User: How can an antibody grip a site where charged side chains and exposed backbone sit beside nonpolar patches? The target is an RNA-binding protein from Eubacteriales, possibly a single domain of it.

Target sequence: MVIYEQGGLVKSLSGHDKNEIFVILREEGEYLYLADGKTRTSDKPKRKNKKHVQIIHVKKEELNQKLVQGLPVTDVEIKTFIRHFKREN

Starting antibody Fv: VH: EVQLVESGGGLVQPGGSLRLSCAASGFNFSLFWIHWVRQAPGKGLEWVASIFPSDGSTSYADSVKGRFTISADTSKNTAYLQMNSLRAEDTAVYYCARAAGLSIGPTPGFLFYYWGQGTLVTVSS VL: DIQMTQSPSSLSASVGDRVTITCRASQSISSYLAWYQQKPGKAPKLLIYSADTLRSGVPSRFSGSRSGTDFTLTISSLQPEDFATYYCQQYLSSPATFGQGTKVEIK

Here is the predicted structure of the unmutated complex.
């Protein structure tokens, strides 16, 4: 049982965005709404089926708390989290 | 840039009907709660109705239930407020507003982060 | 419904004054409290959310605080552009509810 938490990360497994990393903004059934703070912003997220992503077991607690509360999350916050993850891994 | 532009306000007699529009741009319209908030002349703010365009979920203030209907057309990025059986106390500037973040759970996000300019509805004999 | 009681209803102040506006919730709303500024003929503008978090672009002279169900908006040094009406609003639960507003006027 894979848990897709708001503020966590996934890697795309398919499509022209294959291998790109995204922050999970929201889970809805078999789908996720994803952002990278670049082309897919918190205002214009990407919708992907869970079957086409791989969970990365990393969550930014500050982003999780904001997303759970319906608070604004900036593109800079999203980009910064993804960049830090890539640099450390 | 996120924009909300209301239209459709005007003068209407008690018992009449009017439809307001809120044209949205700069965000994925179907993924955010859209709200109507009104303000009677010289008075405070009152939430009226909300819609989540993706699934059509709605919520209404008790003062308008049964008289007002909120709807959305995702192909036009536009929300609507159909107001029927209008009363003098419905006289107000009607603002369209968007929630701060994506919807989570069954309750609309009521942090009104973006606002339109408002449209005036006057209900008078 | 959660009632928001705002005080004062109006106040007069001079440029440079410290202004404090209070808002009380009829029951616990945690920190789900927003403050809006509204100038005549304009839409409300979100200043503060989560009781004490400034929206990006809001001047640092604005601040918010919470003590239990009592919330405070403070303007540390009032500027000419701050003469407006201020509203608190809870966003914990439906229906969203606003305080009645506080008009800040030139003395």
């Amino acid at each position: 049982m894979v848990i897709y938490e708001q503020g966590g990360l996934v890697k795309s497994l398919s499509g022209h965005d294959k291998n790109e990393i995204f922050v999970i903004l929201r889970e809805e059934g078999e789908y996720l709404y994803l952002a990278d703070g670049k082309t897919r912003t918190s205002d214009k997220p990407k919708r992907k089926n869970k079957k086409h992503v791989q969970i990365i077991h990393v969550k930014k607690e500050e982003l999780n708390q904001k997303l759970v509360q319906g608070l604004p999350v900036t593109d800079v916050e999203i980009k910064t989290f993804i960049r830090h993850f890539k640099r450390e891994n | 840039e996120v924009q909300l532009v209301e239209s459709g306000g005007g003068l209407v007699q008690p018992g009449g009907s009017l439809r307001l529009s809120c044209a949205a741009s700069g965000f994925n319209f179907s993924l955010f709660w859209i709200h109507w908030v009104r303000q009677a002349p010289g008075k405070g703010l009152e939430w009226v109705a909300s819609i989540f365009p993706s699934d059509g979920s709605t919520s209404y203030a008790d003062s308008v239930k049964g008289r007002f209907t909120i709807s959305a057309d995702t192909s036009k990025n536009t929300a609507y407020l159909q107001m029927n059986s209008l009363r003098a106390e419905d006289t107000a500037v009607y603002y369209c507003a968007r929630a701060a973040g994506l919807s989570i759970g069954p309750t609309p996000g009521f942090l009104f982060y973006y606002w339109g300019q408002g449209t005036l509805v006057t209900v008078s004999s | 419904d959660i009632q928001m009681t705002q005080s004062p209803s109006s106040l007069s102040a001079s440029v440079g004054d410290r202004v404090t506006i209070t808002c009380r919730a009829s029951q616990s709303i945690s920190s789900y409290l927003a403050w809006y500024q509204q100038k005549p003929g304009k839409a409300p503008k979100l200043l503060i959310y989560s009781a004490d978090t400034l929206r990006s672009g809001v001047p640092s002279r604005f601040s918010g605080s919470r003590s239990g169900t009592d919330f405070t908006l403070t303007i540390s040094s009032l500027q000419p552009e701050d003469f407006a009406t201020y509203y608190c609003q809870q966003y914990l639960s439906s229906p969203a509810t606003f305080g009645q507003g506080t008009k800040v006027e030139i003395k």

Model: It has to cover nonpolar surface while finding partners for the polar groups it takes out of water. All structures and binding changes here are computed predictions, not measurements. HC and LC mark the antibody's heavy and light chains, each numbered sequentially, and every design is compared with the working design, the best so far.

User: Does HC N28T compromise binding relative to the start?

Model: No, it is a predicted improvement and becomes the working design. Both residues at this CDR-H1 position hydrogen-bond to target D43, backbone to backbone. Elsewhere, LC Y32 and LC Y91 stop packing against target Q69 and L71, so the contacts leave the gain unexplained.

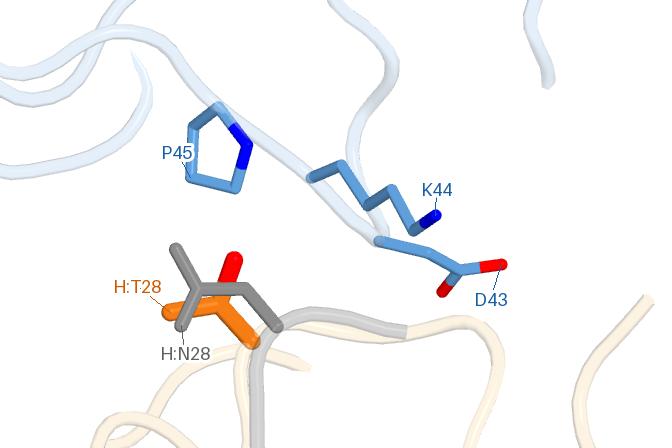
HC N28T is shown with the old side chain gray, the new one orange, and target D43, K44 and P45 blue. Each close-up shows one of several predicted models, with close polar atoms joined by dashes; the text goes by what most predictions agree on, which may be fewer bonds.

User: Is the LC Y32L design going to bind worse?

Model: Yes, it is predicted to, so tyrosine stays. This CDR-L1 ring only grazes target Q69, and leucine makes no lasting contact. HC I104 gains packing against target R26, leaving no clear cause for the decline.

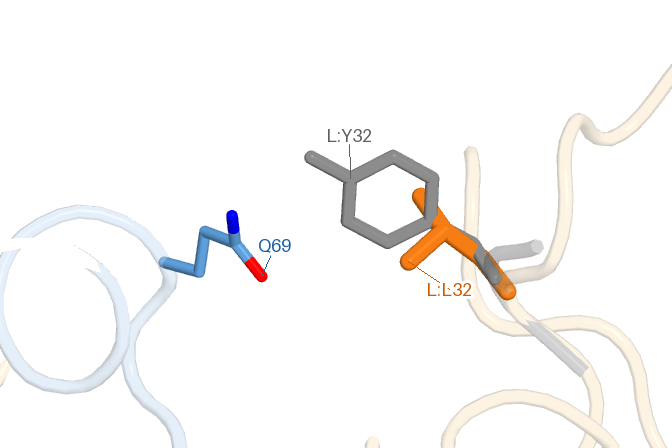
LC Y32L is shown with target Q69.

User: If we swap in HC L31D and LC S30D, does the antibody hold on differently?

Model: Yes, its predicted hold is far weaker, with no reliable placement on the target. HC L31 normally rests against target Y33 and P45, while LC S30 has no stable contact. Burying a charge in place of leucine is a plausible cost, though the edits are not separated.

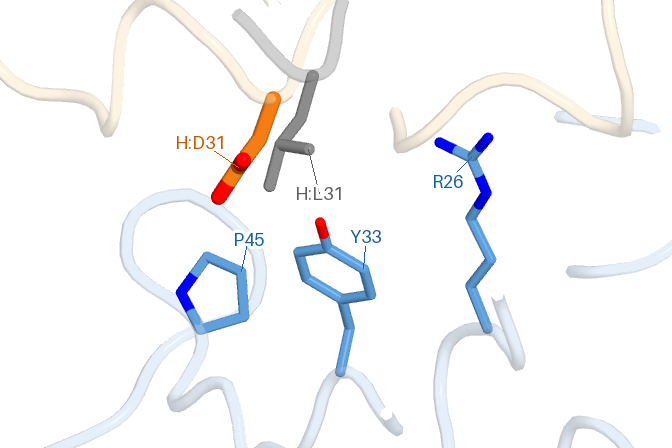
HC L31D is shown with target R26, Y33 and P45.

User: Does HC F32Y with HC Y113F lose or gain affinity?

Model: It loses a great deal of predicted affinity. HC Y32 keeps the packing against target D43 and adds a hydrogen bond to the target S42 backbone, while HC F113 still meets target P72. HC I104 gains contact with target Q69, but HC S103 loses its backbone hydrogen bond to target R26. A new hydrogen bond does not guarantee a net gain.

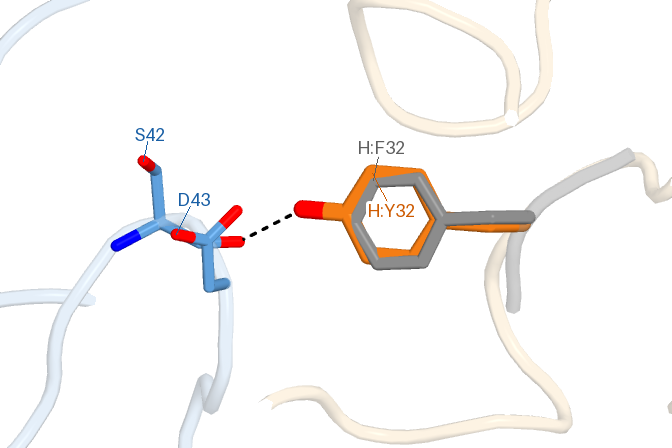
HC F32Y is shown with target S42 and D43.

User: Is HC T28N with LC Y49V worth pursuing?

Model: No, modelled binding is far worse, and the pose is uncertain. The framework residue LC Y49 covers target L71 and P72, which valine may be too short to reach. The other edit also undoes the earlier gain, so both may contribute.

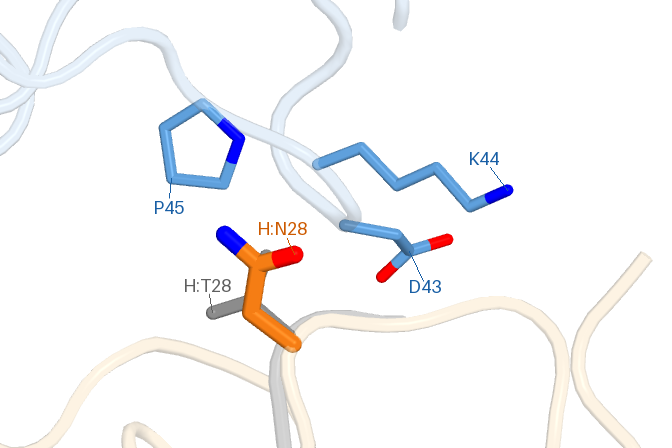
HC T28N is shown with target D43, K44 and P45.

User: Would HC A100Y be preferred over the working design?

Model: No, the predictions strongly prefer the working design. This CDR-H3 alanine brushes target G70 and P72. Tyrosine packs against that proline and LC Y91 regains target L71, but HC Y113 loses the proline and HC G101 loses its backbone hydrogen bond with target G70. The ring probably crowds its neighbours.

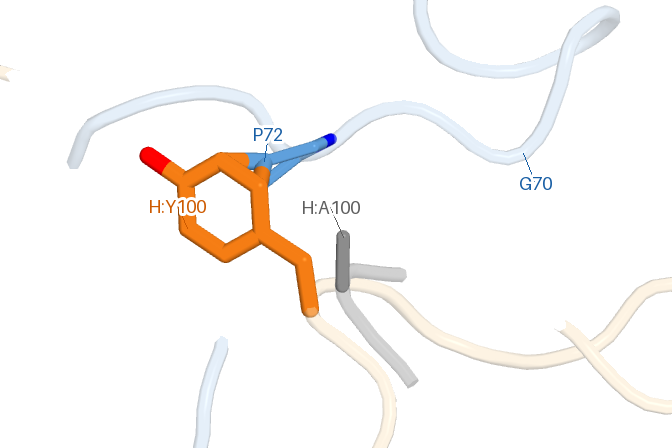
HC A100Y is shown with target G70 and P72.

User: Do HC F52Y and LC Y49H compromise binding?

Model: No, predicted binding roughly matches the working design, which stays. In CDR-H2, tyrosine turns a glancing contact with target R26 into a hydrogen bond, while LC H49 keeps target P72 but gives up target L71. A gain and a loss may cancel.

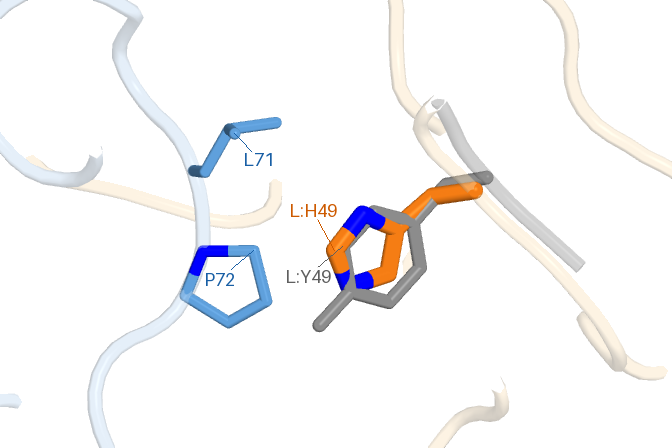
LC Y49H is shown with target L71 and P72.

User: Is the design with HC S54R and LC R55A going to bind worse?

Model: No, it is expected to bind better, and both edits carry forward. In CDR-H2, serine scarcely reaches target E28, whereas the longer arginine forms a salt bridge with it, despite the positive target R47 nearby. LC position 55 has no stable contact either way, and LC Y91 returns to target L71. The bridge is a plausible contributor, but its effect is not isolated.

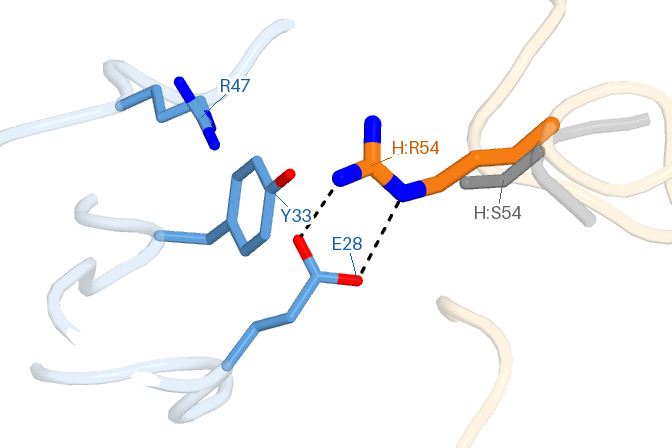
HC S54R is shown with target E28, Y33 and R47.

User: With HC F27E and HC I104L swapped in, does the hold change?

Model: Yes, the computed hold weakens sharply, and no dependable pose emerges. HC F27 lies against target D43, so glutamate there could repel the aspartate. HC I104 has no persistent contact in the working design, though its replacement could affect the shape of CDR-H3.

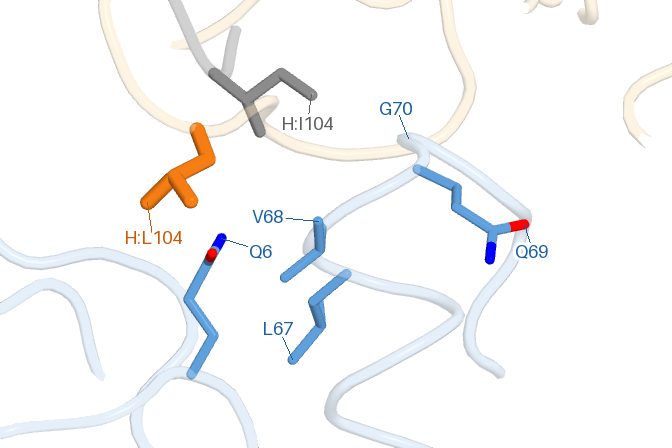
HC I104L is shown with target Q6, L67, V68, Q69 and G70.

User: Does HC G109I with LC Y32S lose or gain affinity?

Model: It gains predicted affinity and becomes the working design. Isoleucine gives CDR-H3 a nonpolar contact with target G70 that glycine lacks, while serine gives up the light touch of LC Y32 on target Q69. Covering the target's backbone may help, although either edit could be responsible.

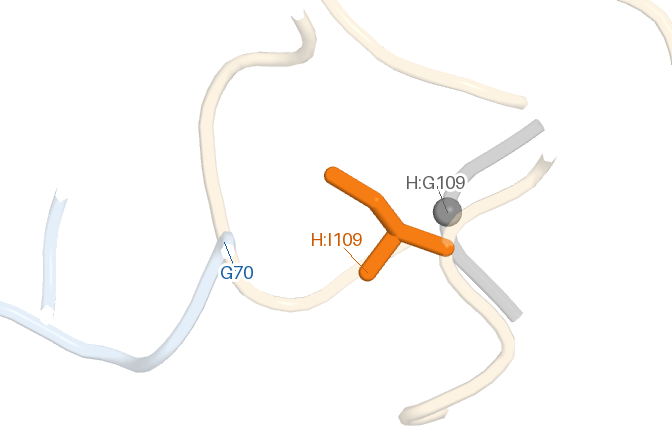
HC G109I is shown with target G70.

User: Is HC L111A worth pursuing?

Model: No, it is predicted to bind far worse. This CDR-H3 leucine sits against target P72, and alanine loses that contact. The proline's nonpolar ring seems to need a side chain long enough to reach it.

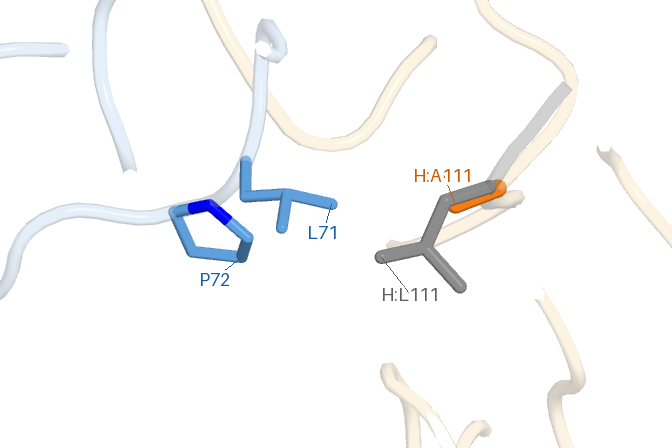
HC L111A is shown with target L71 and P72.

User: Would HC F32V with HC R98M be preferred for engaging the target?

Model: No, the working design is modelled to bind far better, and this one cannot be placed with confidence. Both original residues engage target D43, HC F32 by packing and HC R98 by a salt bridge. Valine offers less surface and methionine no charge, probably leaving the aspartate poorly partnered.

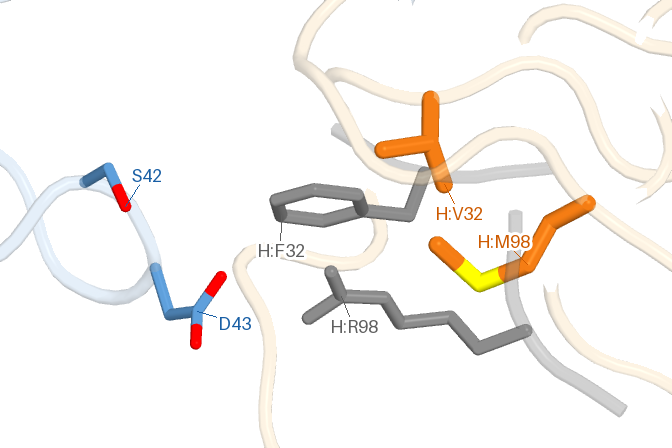
HC F32V and HC R98M are shown with target S42 and D43.

User: Do HC L102Y and LC Y49Q compromise binding?

Model: Yes, severely, according to the prediction. HC Y102 retains leucine's contact with target L25 and adds a hydrogen bond to the target S42 backbone. However, LC Q49 keeps target P72 without target L71, and HC L111 comes off the proline. The lost nonpolar packing may outweigh the new bond.

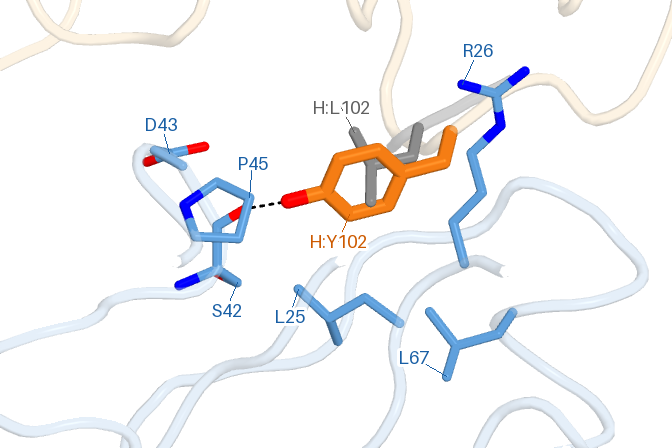
HC L102Y is shown with target residues including L25, R26 and S42.

User: Is HC T28E going to bind worse?

Model: No, about equally in the prediction, so threonine stays. The hydrogen bond with target D43 persists, and because it joins backbones, it needs no particular side-chain group.

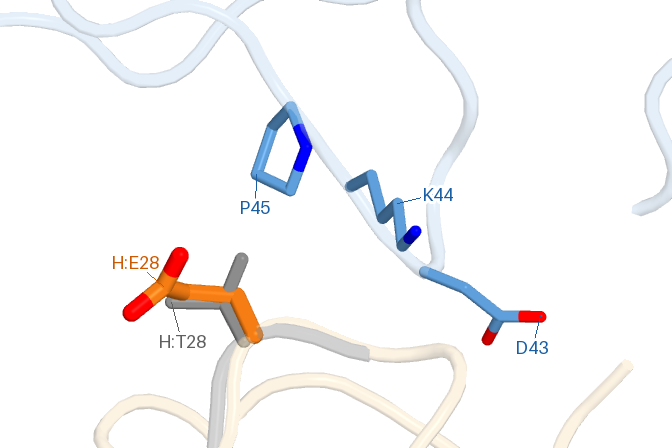
HC T28E is shown with target D43, K44 and P45.

User: If we swap in HC T28Y and HC L111M, is the hold any different?

Model: Yes, the predicted hold is weaker. HC Y28 keeps the backbone bond and adds packing against target K44 and P45, and HC M111 still reaches target P72. The backbone bond between HC G101 and target G70 disappears, which may explain the decline, though neither edit can be singled out.

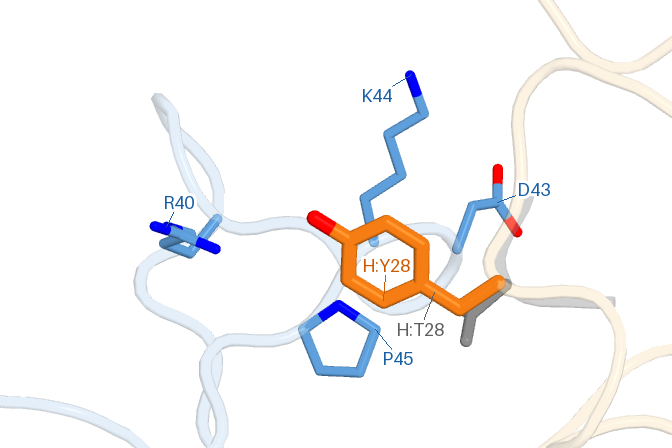
HC T28Y is shown with target R40, D43, K44 and P45.

User: Is HC A100L worth pursuing?

Model: No, computed binding is far worse. Alanine already packs against target P72 in this working design. Leucine does too, but HC L111 and HC Y113 lose the proline, and LC Y91 loses target L71. As with tyrosine, bulk here appears to displace other contacts.

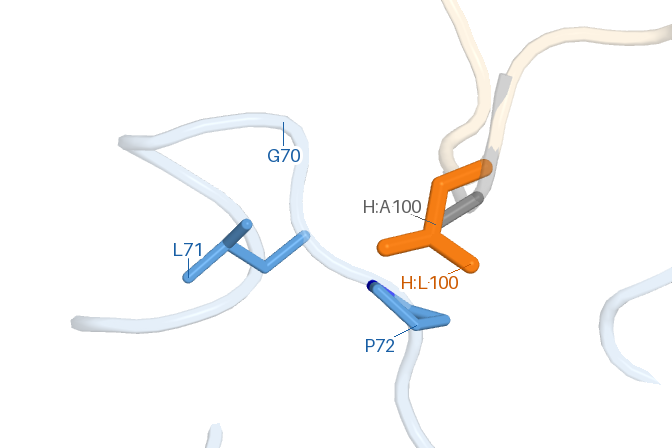
HC A100L is shown with target G70, L71 and P72.

User: Would HC L111P with HC Y114F be preferred?

Model: No, the working design is predicted to bind far better. HC P111 trades packing against target P72 for a faint touch on target L71, and HC F114 loses tyrosine's marginal contact with target D43. This echoes HC L111A, although loop distortion or the missing hydroxyl could also matter.

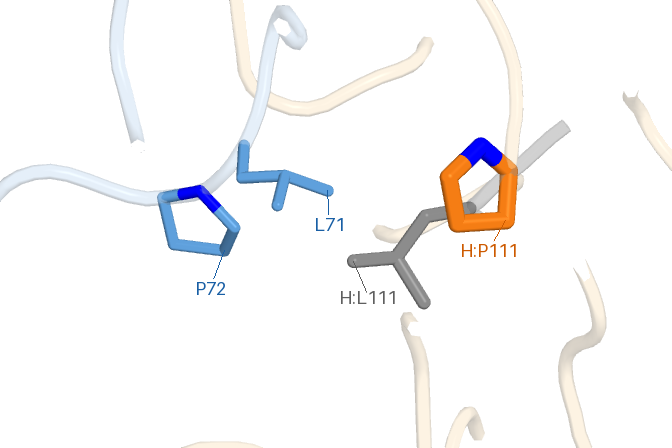
HC L111P is shown with target L71 and P72.

User: Which design is best overall?

Model: The one carrying HC N28T, HC S54R, HC G109I, LC Y32S and LC R55A. It is predicted to bind far better than the start, with a confidently modelled interface.

Its sequence: VH: EVQLVESGGGLVQPGGSLRLSCAASGFTFSLFWIHWVRQAPGKGLEWVASIFPRDGSTSYADSVKGRFTISADTSKNTAYLQMNSLRAEDTAVYYCARAAGLSIGPTPIFLFYYWGQGTLVTVSS VL: DIQMTQSPSSLSASVGDRVTITCRASQSISSSLAWYQQKPGKAPKLLIYSADTLASGVPSRFSGSRSGTDFTLTISSLQPEDFATYYCQQYLSSPATFGQGTKVEIK

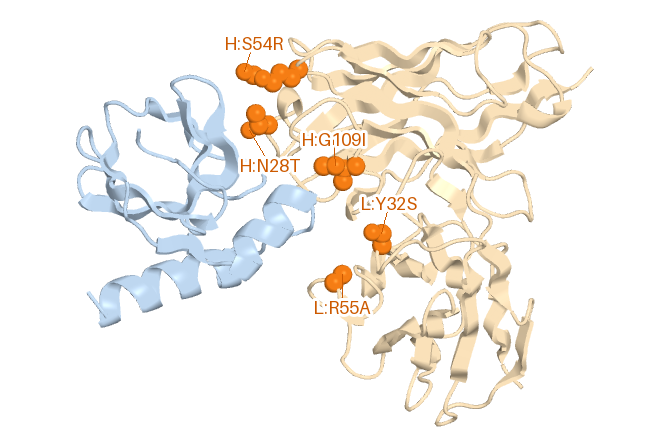
The final complex shows the target pale blue, the antibody pale orange, and side chains that differ from the start as orange spheres.

User: What does this target want from a binder?

Model: The predictions favor a charged anchor alongside close nonpolar packing. Target D43 takes a positive partner at HC R98, aromatic cover from HC F27 and HC F32, and a backbone bond from HC position 28, where threonine or glutamate serves. Target L71 and P72 suit the leucine and aromatic rings of HC L111, HC Y113, LC Y49 and LC Y91, with HC A100 kept small. HC L31 covers target Y33 and P45, HC L102 covers target L25, and HC G101 and HC S103 make backbone bonds to target G70 and R26.

Arginine at HC position 54, facing target E28, and isoleucine at HC position 109, over target G70, are favored as parts of paired edits. The predictions disfavor bulk at HC position 100 and shortening HC L111. Less directly, they argue against acids at HC positions 27 and 31, removing the partners of target D43, and trading established contacts for a new hydrogen bond.